# Designing a minibinder against 3',5'-nucleoside bisphosphate phosphatase

This site on 3',5'-nucleoside bisphosphate phosphatase posed a problem of mixed chemistry. Its strands presented isoleucines among acidic and basic side chains, so a binder had to cover nonpolar surface without burying unpaired charges. Nothing was measured in the laboratory: all structures and outcomes here were computed predictions.

Target sequence: MARFVDLHTHTVYSDGGLTPNQLVVEAKKAKLSAIAVTDHDNTKATEVATLKGQELGVEVVPAVEITAYIDSRNDLHILGYFIDPRNHILQKKLEFYQKERERVAKEIVENLEQLGYKITFKDLRDTTKGTIVKPHIASVVISKKENEEKLKKDFGEIPSTGGFIEKYLNPDGPAYSPRNAATPKEALDLIHGAGGLAVLAHPCWNLTEKIKSRLIFADHWVKTLVGLGLDGIEVWAHRDSVEDTKKCVEHFEVLADKYNLVKTGGSDFHGFGSAGKNLGFEDFYLKVPYEVLENLKKRVASRK

Starting binder, 78 residues: SKALEILHKSIKKMKSGDLSDDEAVDFAKDFVKETLKEFENSDDDDSVFENPEEWYYFKVLRDRYKNLTGKDFDDFDD

Co-folded model of the target and the binder:
Amino acid sequence: MARFVDLHTHTVYSDGGLTPNQLVVEAKKAKLSAIAVTDHDNTKATEVATLKGQELGVEVVPAVEITAYIDSRNDLHILGYFIDPRNHILQKKLEFYQKERERVAKEIVENLEQLGYKITFKDLRDTTKGTIVKPHIASVVISKKENEEKLKKDFGEIPSTGGFIEKYLNPDGPAYSPRNAATPKEALDLIHGAGGLAVLAHPCWNLTEKIKSRLIFADHWVKTLVGLGLDGIEVWAHRDSVEDTKKCVEHFEVLADKYNLVKTGGSDFHGFGSAGKNLGFEDFYLKVPYEVLENLKKRVASRK
Amino acid sequence: SKALEILHKSIKKMKSGDLSDDEAVDFAKDFVKETLKEFENSDDDDSVFENPEEWYYFKVLRDRYKNLTGKDFDDFDD
């Protein structure tokens, strides 16, 4: 009997829409044998999800997704699997990253206010108690009726959260504020110090760009991360079409084999209503068999 | 590759402050055309960049092109 897993999910402890309990309930409904809760720079969901998983017969892998900056324009996400969430060094650094995210969010809000948008830091915290990410800020601006006229003036219509981020919150945007985040080496060291495996998340997004519908790949960063001690790569992750997803899976599967990296996969589930990113995936390329988790367990055991 | 040579020339001018808006648009167009030409001539060369500097300045050039023309490399027209 085939068993499936989803090793990349988010809760309200970062930018997901479900509580850890709700997420585990939905994983059970989706007939997943295991999940990993990989909130951005946050491990607080792990204990709650694990207890609920024990109740419902869903295995929960302790995990985190650490944001790592390559440079001022580029970031990577590093998944940590089998981390000890009680590790003091890890938690001290995660707390620092949370404070940095709050400081930057306040600066961005101030910049947006100076540009004429109605938003306060309280508005933002009223929508989320977890890790603040750029989509939270964009969503709050877009959802406030006081901003509707200015949004239509500045964009010609009410923009998507992505459109707002691109114009205002990315580097060179007028509301941008830089954040002191982990380097790739720091992220890998934190995960390893907590006893975990470091896995490059969705390189299909972070290490690719499109030119006229063709993908170009930044393979040099996989090589660099291997030199820093990378353990794995998230091969089974969605791009924005079935065709591009297949190209990414094939490309990164070859790189994983070349560098002897364990292969993982996950939906990057944030909640219902996200096209193509449903818990446990919709198509056969992204159904992740339980064997993937077994390989991770073997890899972490061999390091002991 | 010829696409990387074009990128390297633009990087040199960006670092020296000598890259005009017209030149930036021309470099972006030339880079895209050569990259697509290389894709036509090879089925397996989807990994264009050799180092982090190339990746960084590719994005600088792409963003400047979009700012000047309103177009992305994904929807590039000749």

Each trial added substitutions to the working design, the best so far, and was judged against it.

## Trial 1: Phe31Leu/Ser47Asn/Tyr56Leu

In the binder, Phe31 of helix 2 grazed target Ile211, loop residue Ser47 hydrogen-bonded to the backbone of target Phe217, and Tyr56 of helix 3 lay against target Asp71 and Arg73. Predicted binding was reduced, and the substitutions were dropped. Leu56 kept the tyrosine's partners, but Leu31 had no stable contact and Asn47 lost the hydrogen bond. Binder Asp46 and Asn51 also lost backbone hydrogen bonds, suggesting a loosened loop.

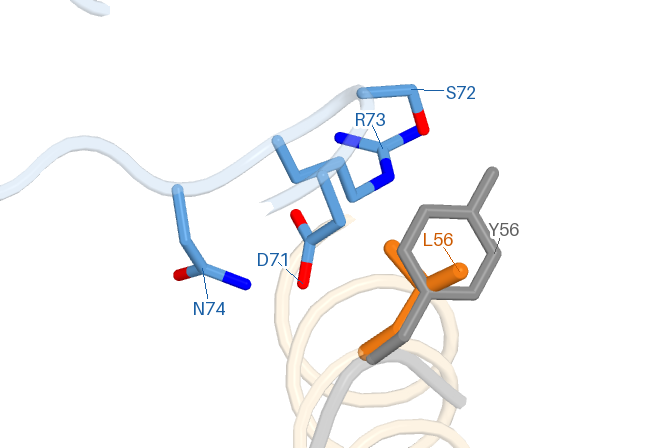
Tyr56Leu beside target Asp71 and Arg73, with the old side chain gray, the new one orange and target residues blue. Throughout, dashed lines are the polar contacts of just the one model drawn; the description keeps to bonds found in a majority of the models.

## Trial 2: Thr35Tyr/Arg62Lys

Binder Thr35 in helix 2 touched target Ile211, while Arg62 in helix 3 formed a salt bridge with target Glu209. The pair left predicted binding essentially unchanged and was not kept. Lys62 preserved the bridge. Tyr35 additionally reached target Ile216, but binder Phe39 and Val48 lost that partner, so one set of contacts probably just replaced another.

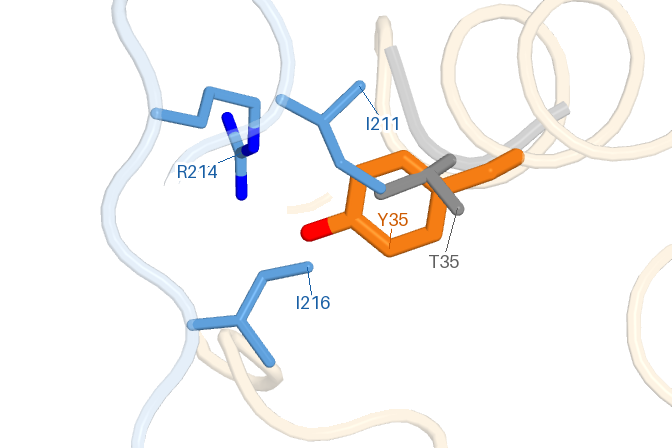
Thr35Tyr with target Ile211, Arg214 and Ile216.

## Trial 3: Ser47Ala/Phe49Tyr

Both substitutions fell in the binder loop, where Ser47 bonded to target Phe217 and Phe49 rested on target Ile216. With predicted binding about the same, the working design stood. Both new residues touched target Ile216 and paired backbone to backbone with Phe217, while binder Asp46 lost that pairing. A rearranged loop may have compensated for the missing serine hydroxyl.

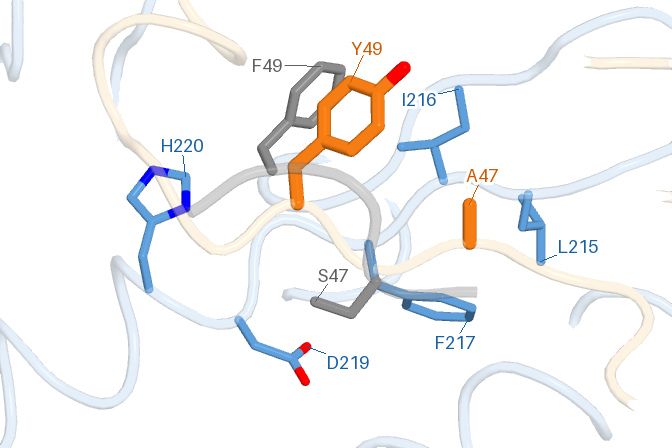
Ser47Ala/Phe49Tyr near target Ile216, Phe217 and His220.

## Trial 4: Asp46Glu/Asn51Gln/Trp55Tyr

The backbones of binder loop residues Asp46 and Asn51 bonded to target Phe217 and His220, respectively. Trp55 in helix 3 nestled among target Leu207, Thr208, Glu209, Ala218 and His220. Reduced predicted binding ruled this variant out. Tyr55 hydrogen-bonded to target Glu209 and the Asn206 backbone, but Glu46 and Gln51 made only glancing contact. The new bonds apparently did not make up for losing the loop's bonds, the larger indole ring, or both.

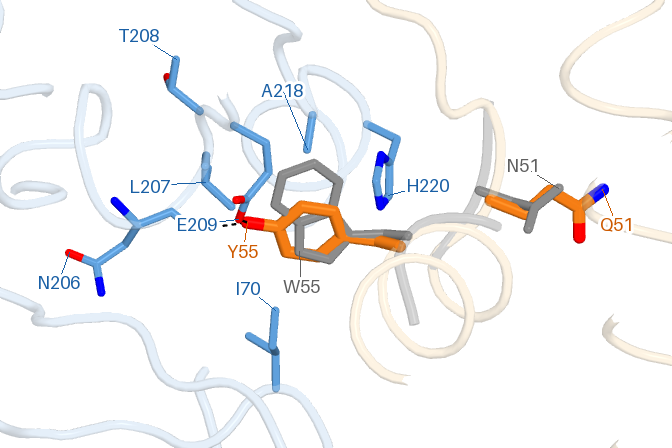
Asn51Gln/Trp55Tyr with target Asn206, Leu207, Glu209 and His220.

## Trial 5: Phe58Thr/Lys66Asp

On binder helix 3, Phe58 leaned on target Glu209 and Lys66 formed a salt bridge with target Glu166. Predicted binding was greatly reduced, and neither substitution was retained. The binder could not be placed reliably. An aspartate facing a glutamate would be repulsive, and threonine offers less surface and helix stability than phenylalanine, so either could have been responsible.

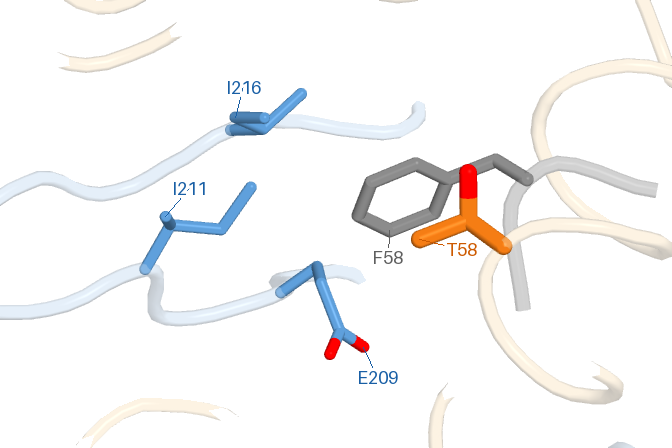
Phe58Thr with target Glu209, Ile211 and Ile216.

## Trial 6: Val48Trp/Phe49Met

Binder loop residues Val48 and Phe49 both contacted target Ile216. Replacing them made no real difference to predicted binding, and the originals stayed. Met49 held the contact and bonded through its backbone to target His220, whereas Trp48 only brushed Ile216. Position 49 seemed not to need an aromatic ring.

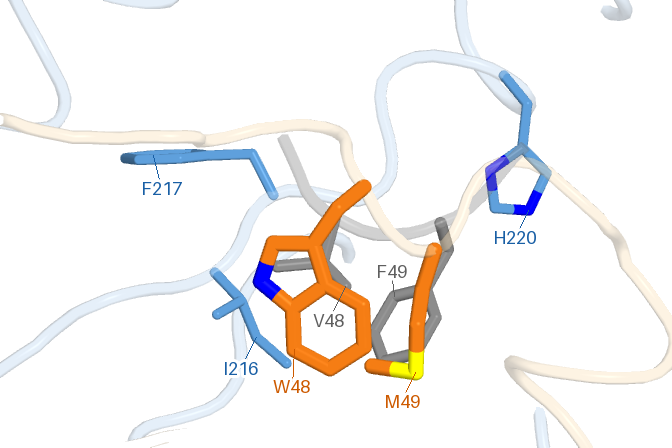
Val48Trp/Phe49Met beside target Ile216, Phe217 and His220.

## Trial 7: Phe49Leu/Phe58Asn

Binder Phe49 sat against target Ile216, and Phe58 against target Glu209. This variant had reduced predicted binding and was set aside. Leu49 maintained its contact, but Asn58 scarcely reached the glutamate. The small polar residue at 58 was the likelier cause, though it was not tested alone.

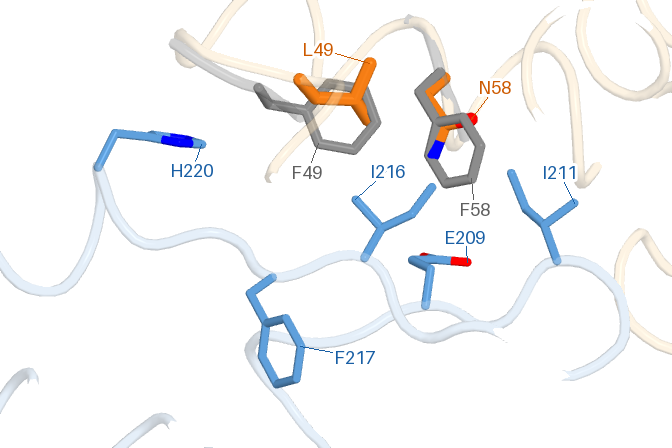
Phe49Leu/Phe58Asn with target Glu209, Ile211 and Ile216.

## Trial 8: Val32Pro/Glu50Lys/Asp74Leu

Val32 in binder helix 2 covered target Ile211. In the binder's loops, Glu50 grazed target His220, and Asp74 touched target Lys210 and bonded to the Ser213 backbone. The substitutions sharply reduced predicted binding and were discarded. No dependable pose emerged. Proline plausibly disrupted the helix, although the other two changes may have contributed.

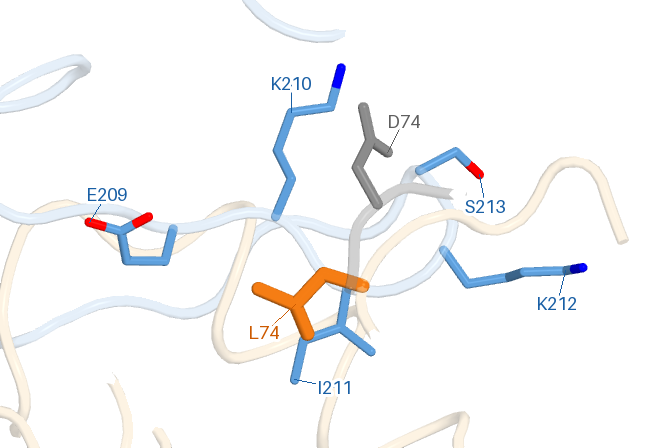
Asp74Leu, laid onto the earlier design's pose, near target Lys210 and Ser213.

## Trial 9: Phe39Tyr/Phe76Glu/Asp77Tyr

Phe39 in binder helix 2 lay across target Arg214 and Ile216. In the binder's tail, the Phe76 backbone bonded to target Lys212, and Asp77 had no lasting partner. Predicted binding was reduced, so the working design remained. Tyr39 kept both contacts, but Glu76 lost the hydrogen bond and Tyr77 hardly met the target, hinting at a less secure tail.

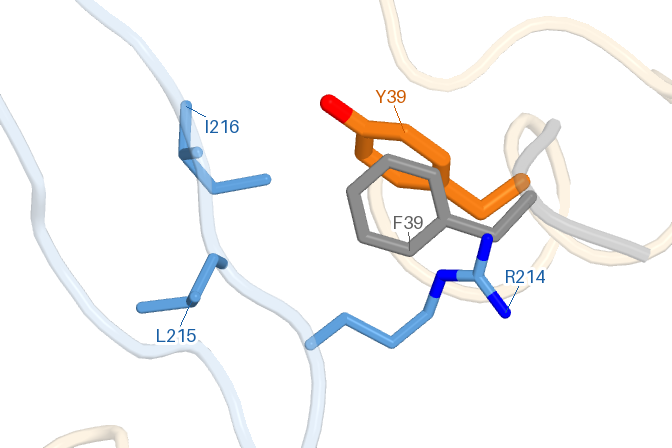
Phe39Tyr with target Arg214, Leu215 and Ile216.

## Trial 10: Phe39Ala/Ser47Asp/Tyr56Lys

Binder Phe39 touched target Arg214 and Ile216, Ser47 met target Phe217 and Asp219, and Tyr56 met target Asp71 and Arg73. Predicted binding held level, and the set was not adopted. Ala39 and Lys56 each lost a partner, while Asp47 gave up the serine's hydrogen bond and sat near the like charge of target Asp219. Binder Asp72 no longer approached target Glu166, but the contacts did not fully explain this tolerance.

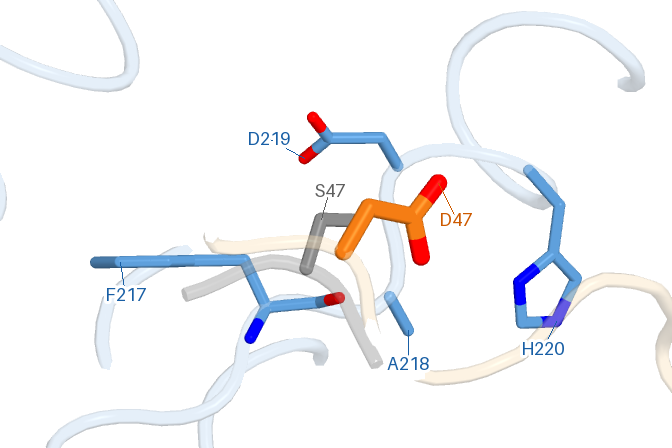
Ser47Asp beside target Phe217 and Asp219.

## Trial 11: Trp55Ser/Tyr56Gln

On binder helix 3, Trp55 covered the patch around target Leu207 and Ala218, and Tyr56 touched target Asp71 and Arg73. A large reduction in predicted binding followed, and the pair was rejected. The pose was too uncertain to read. Since position 56 had lost its ring without net cost in trial 10, removal of the broad tryptophan surface was the more plausible cause.

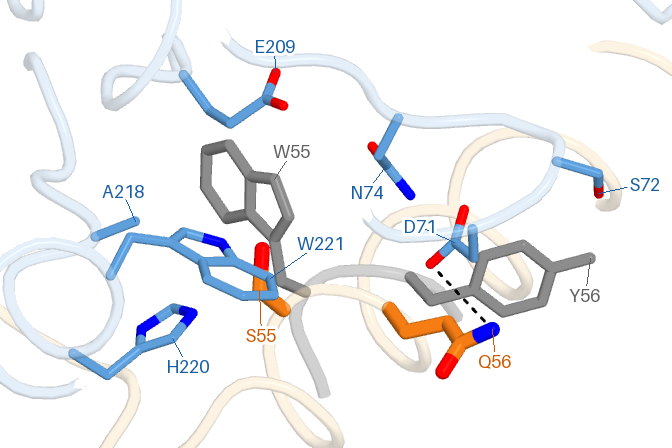
Trp55Ser/Tyr56Gln with target Asp71, Glu209, Ala218 and His220.

## Trial 12: Tyr56Ile/Phe58Pro

Binder Tyr56 contacted target Asp71 and Arg73, while Phe58 contacted target Glu209. Predicted binding was severely reduced, and both original residues stayed. There was no trustworthy pose. Proline removed an aromatic ring and a backbone hydrogen-bond donor, which may have distorted helix 3; any effect of Ile56 could not be separated.

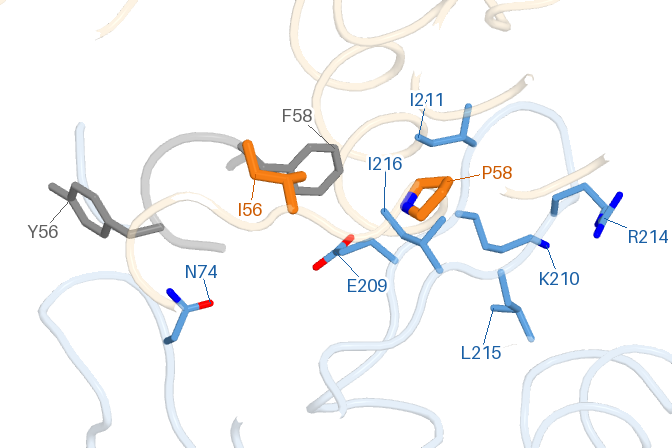
Tyr56Ile/Phe58Pro, laid onto the earlier design's pose, with target Asn74, Glu209 and Ile211.

## Trial 13: Tyr56Lys/Asp74Arg

Binder Tyr56 rested on target Asp71 and Arg73, and Asp74 in the tail engaged target Lys210 and Ser213. Predicted binding improved, and this became the working design. Arg74 still touched target Lys210 and formed a salt bridge with target Asp240, despite the nearby positive charge of Arg239. Lys56 lay against target Asp71. Because Tyr56Lys had appeared in trial 10 without net gain, the new bridge was an attractive explanation, but no variant isolated it.

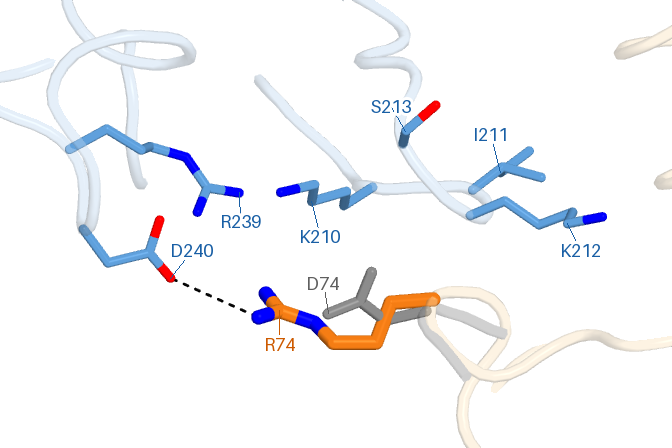
Asp74Arg with target Lys210, Arg239 and Asp240.

## Trial 14: Val48Ile/Lys59Leu

In the new working design, loop residue Val48 touched target Ile216, and Lys59 in helix 3 hydrogen-bonded to target Asn74. The pair improved predicted binding and was carried forward. Leu59 lay against the asparagine without that bond, Ile48 had no consistent contact, and binder Asn67 gained a hydrogen bond to target Asp172. Leucine may have been less costly to bury than lysine, though the contacts left the cause open.

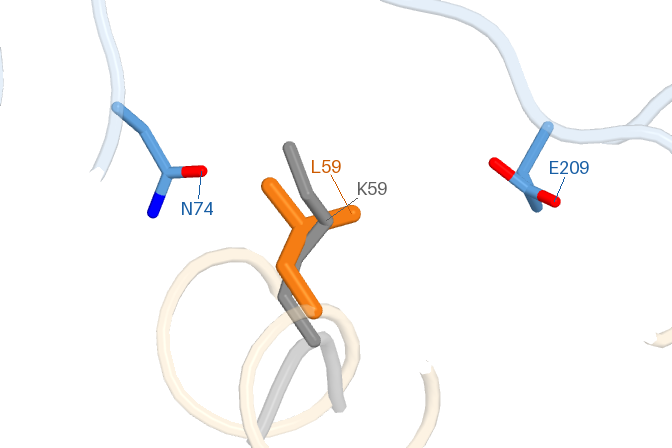
Lys59Leu beside target Asn74 and Glu209.

## Trial 15: Asp43Gly/Asp44Arg/Asn51Ser

In the binder loop, Asp43 and Asp44 had no stable target partners, and Asn51 now only grazed target His220. Predicted binding was greatly improved, and all three were kept. Gly43 and Arg44 merely brushed target Arg214, as Ser51 did His220. Elsewhere, binder Asp45 gained a hydrogen bond to the backbone of target Leu215, Phe31 reached target Ile216 and Leu36 reached target Arg214, while Thr35 left target Ile211. The benefit was probably indirect, with a more flexible, less acidic loop settling differently.

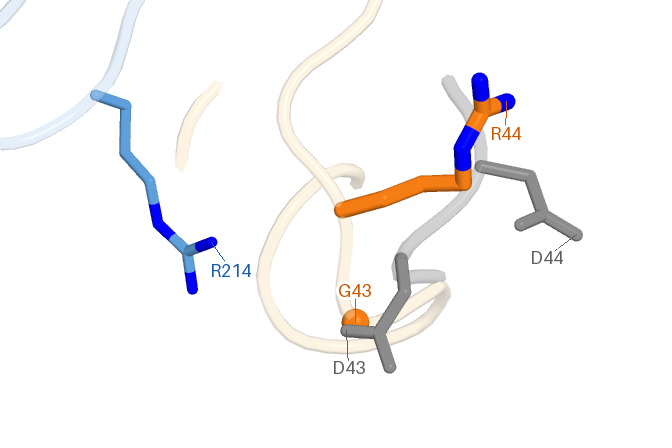
Asp43Gly/Asp44Arg near target Arg214, with the old binder laid onto the new pose.

## The resulting design and what the predictions favored

The best design carried Asp43Gly/Asp44Arg/Val48Ile/Asn51Ser/Tyr56Lys/Lys59Leu/Asp74Arg. Its predicted binding was greatly improved over the start, and its interface was modelled with confidence.

Final sequence: SKALEILHKSIKKMKSGDLSDDEAVDFAKDFVKETLKEFENSGRDDSIFESPEEWKYFLVLRDRYKNLTGKDFRDFDD

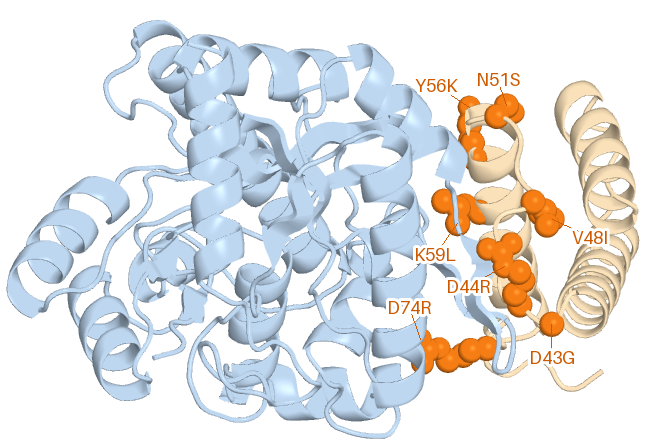
The whole final complex, with the target pale blue, the binder pale orange and side chains that differ from the start as orange spheres.

The predictions favored nonpolar cover for target Ile211 and Ile216, supplied by binder Phe31, Val32, Leu36, Phe39, Ile48, Phe49, Phe58 and Phe73. Positions 39 and 49 appeared tolerant. Large aromatics seemed preferred at 55 and 58: every variant replacing either fared worse, though always with other substitutions present.

Around this core, the favored design paired charges: binder Asp45 with target Arg214 and Lys247, Arg62 with target Glu209, Asp63 with target Arg73, Lys66 with target Glu166, and Arg74 with target Asp240. Its less acidic loop hydrogen-bonded to the target backbone at Leu215 and Phe217. The combinations to avoid, according to the predictions, were those that put proline in a contact helix, small polar residues at 55 or 58, or an acid at 66 facing target Glu166.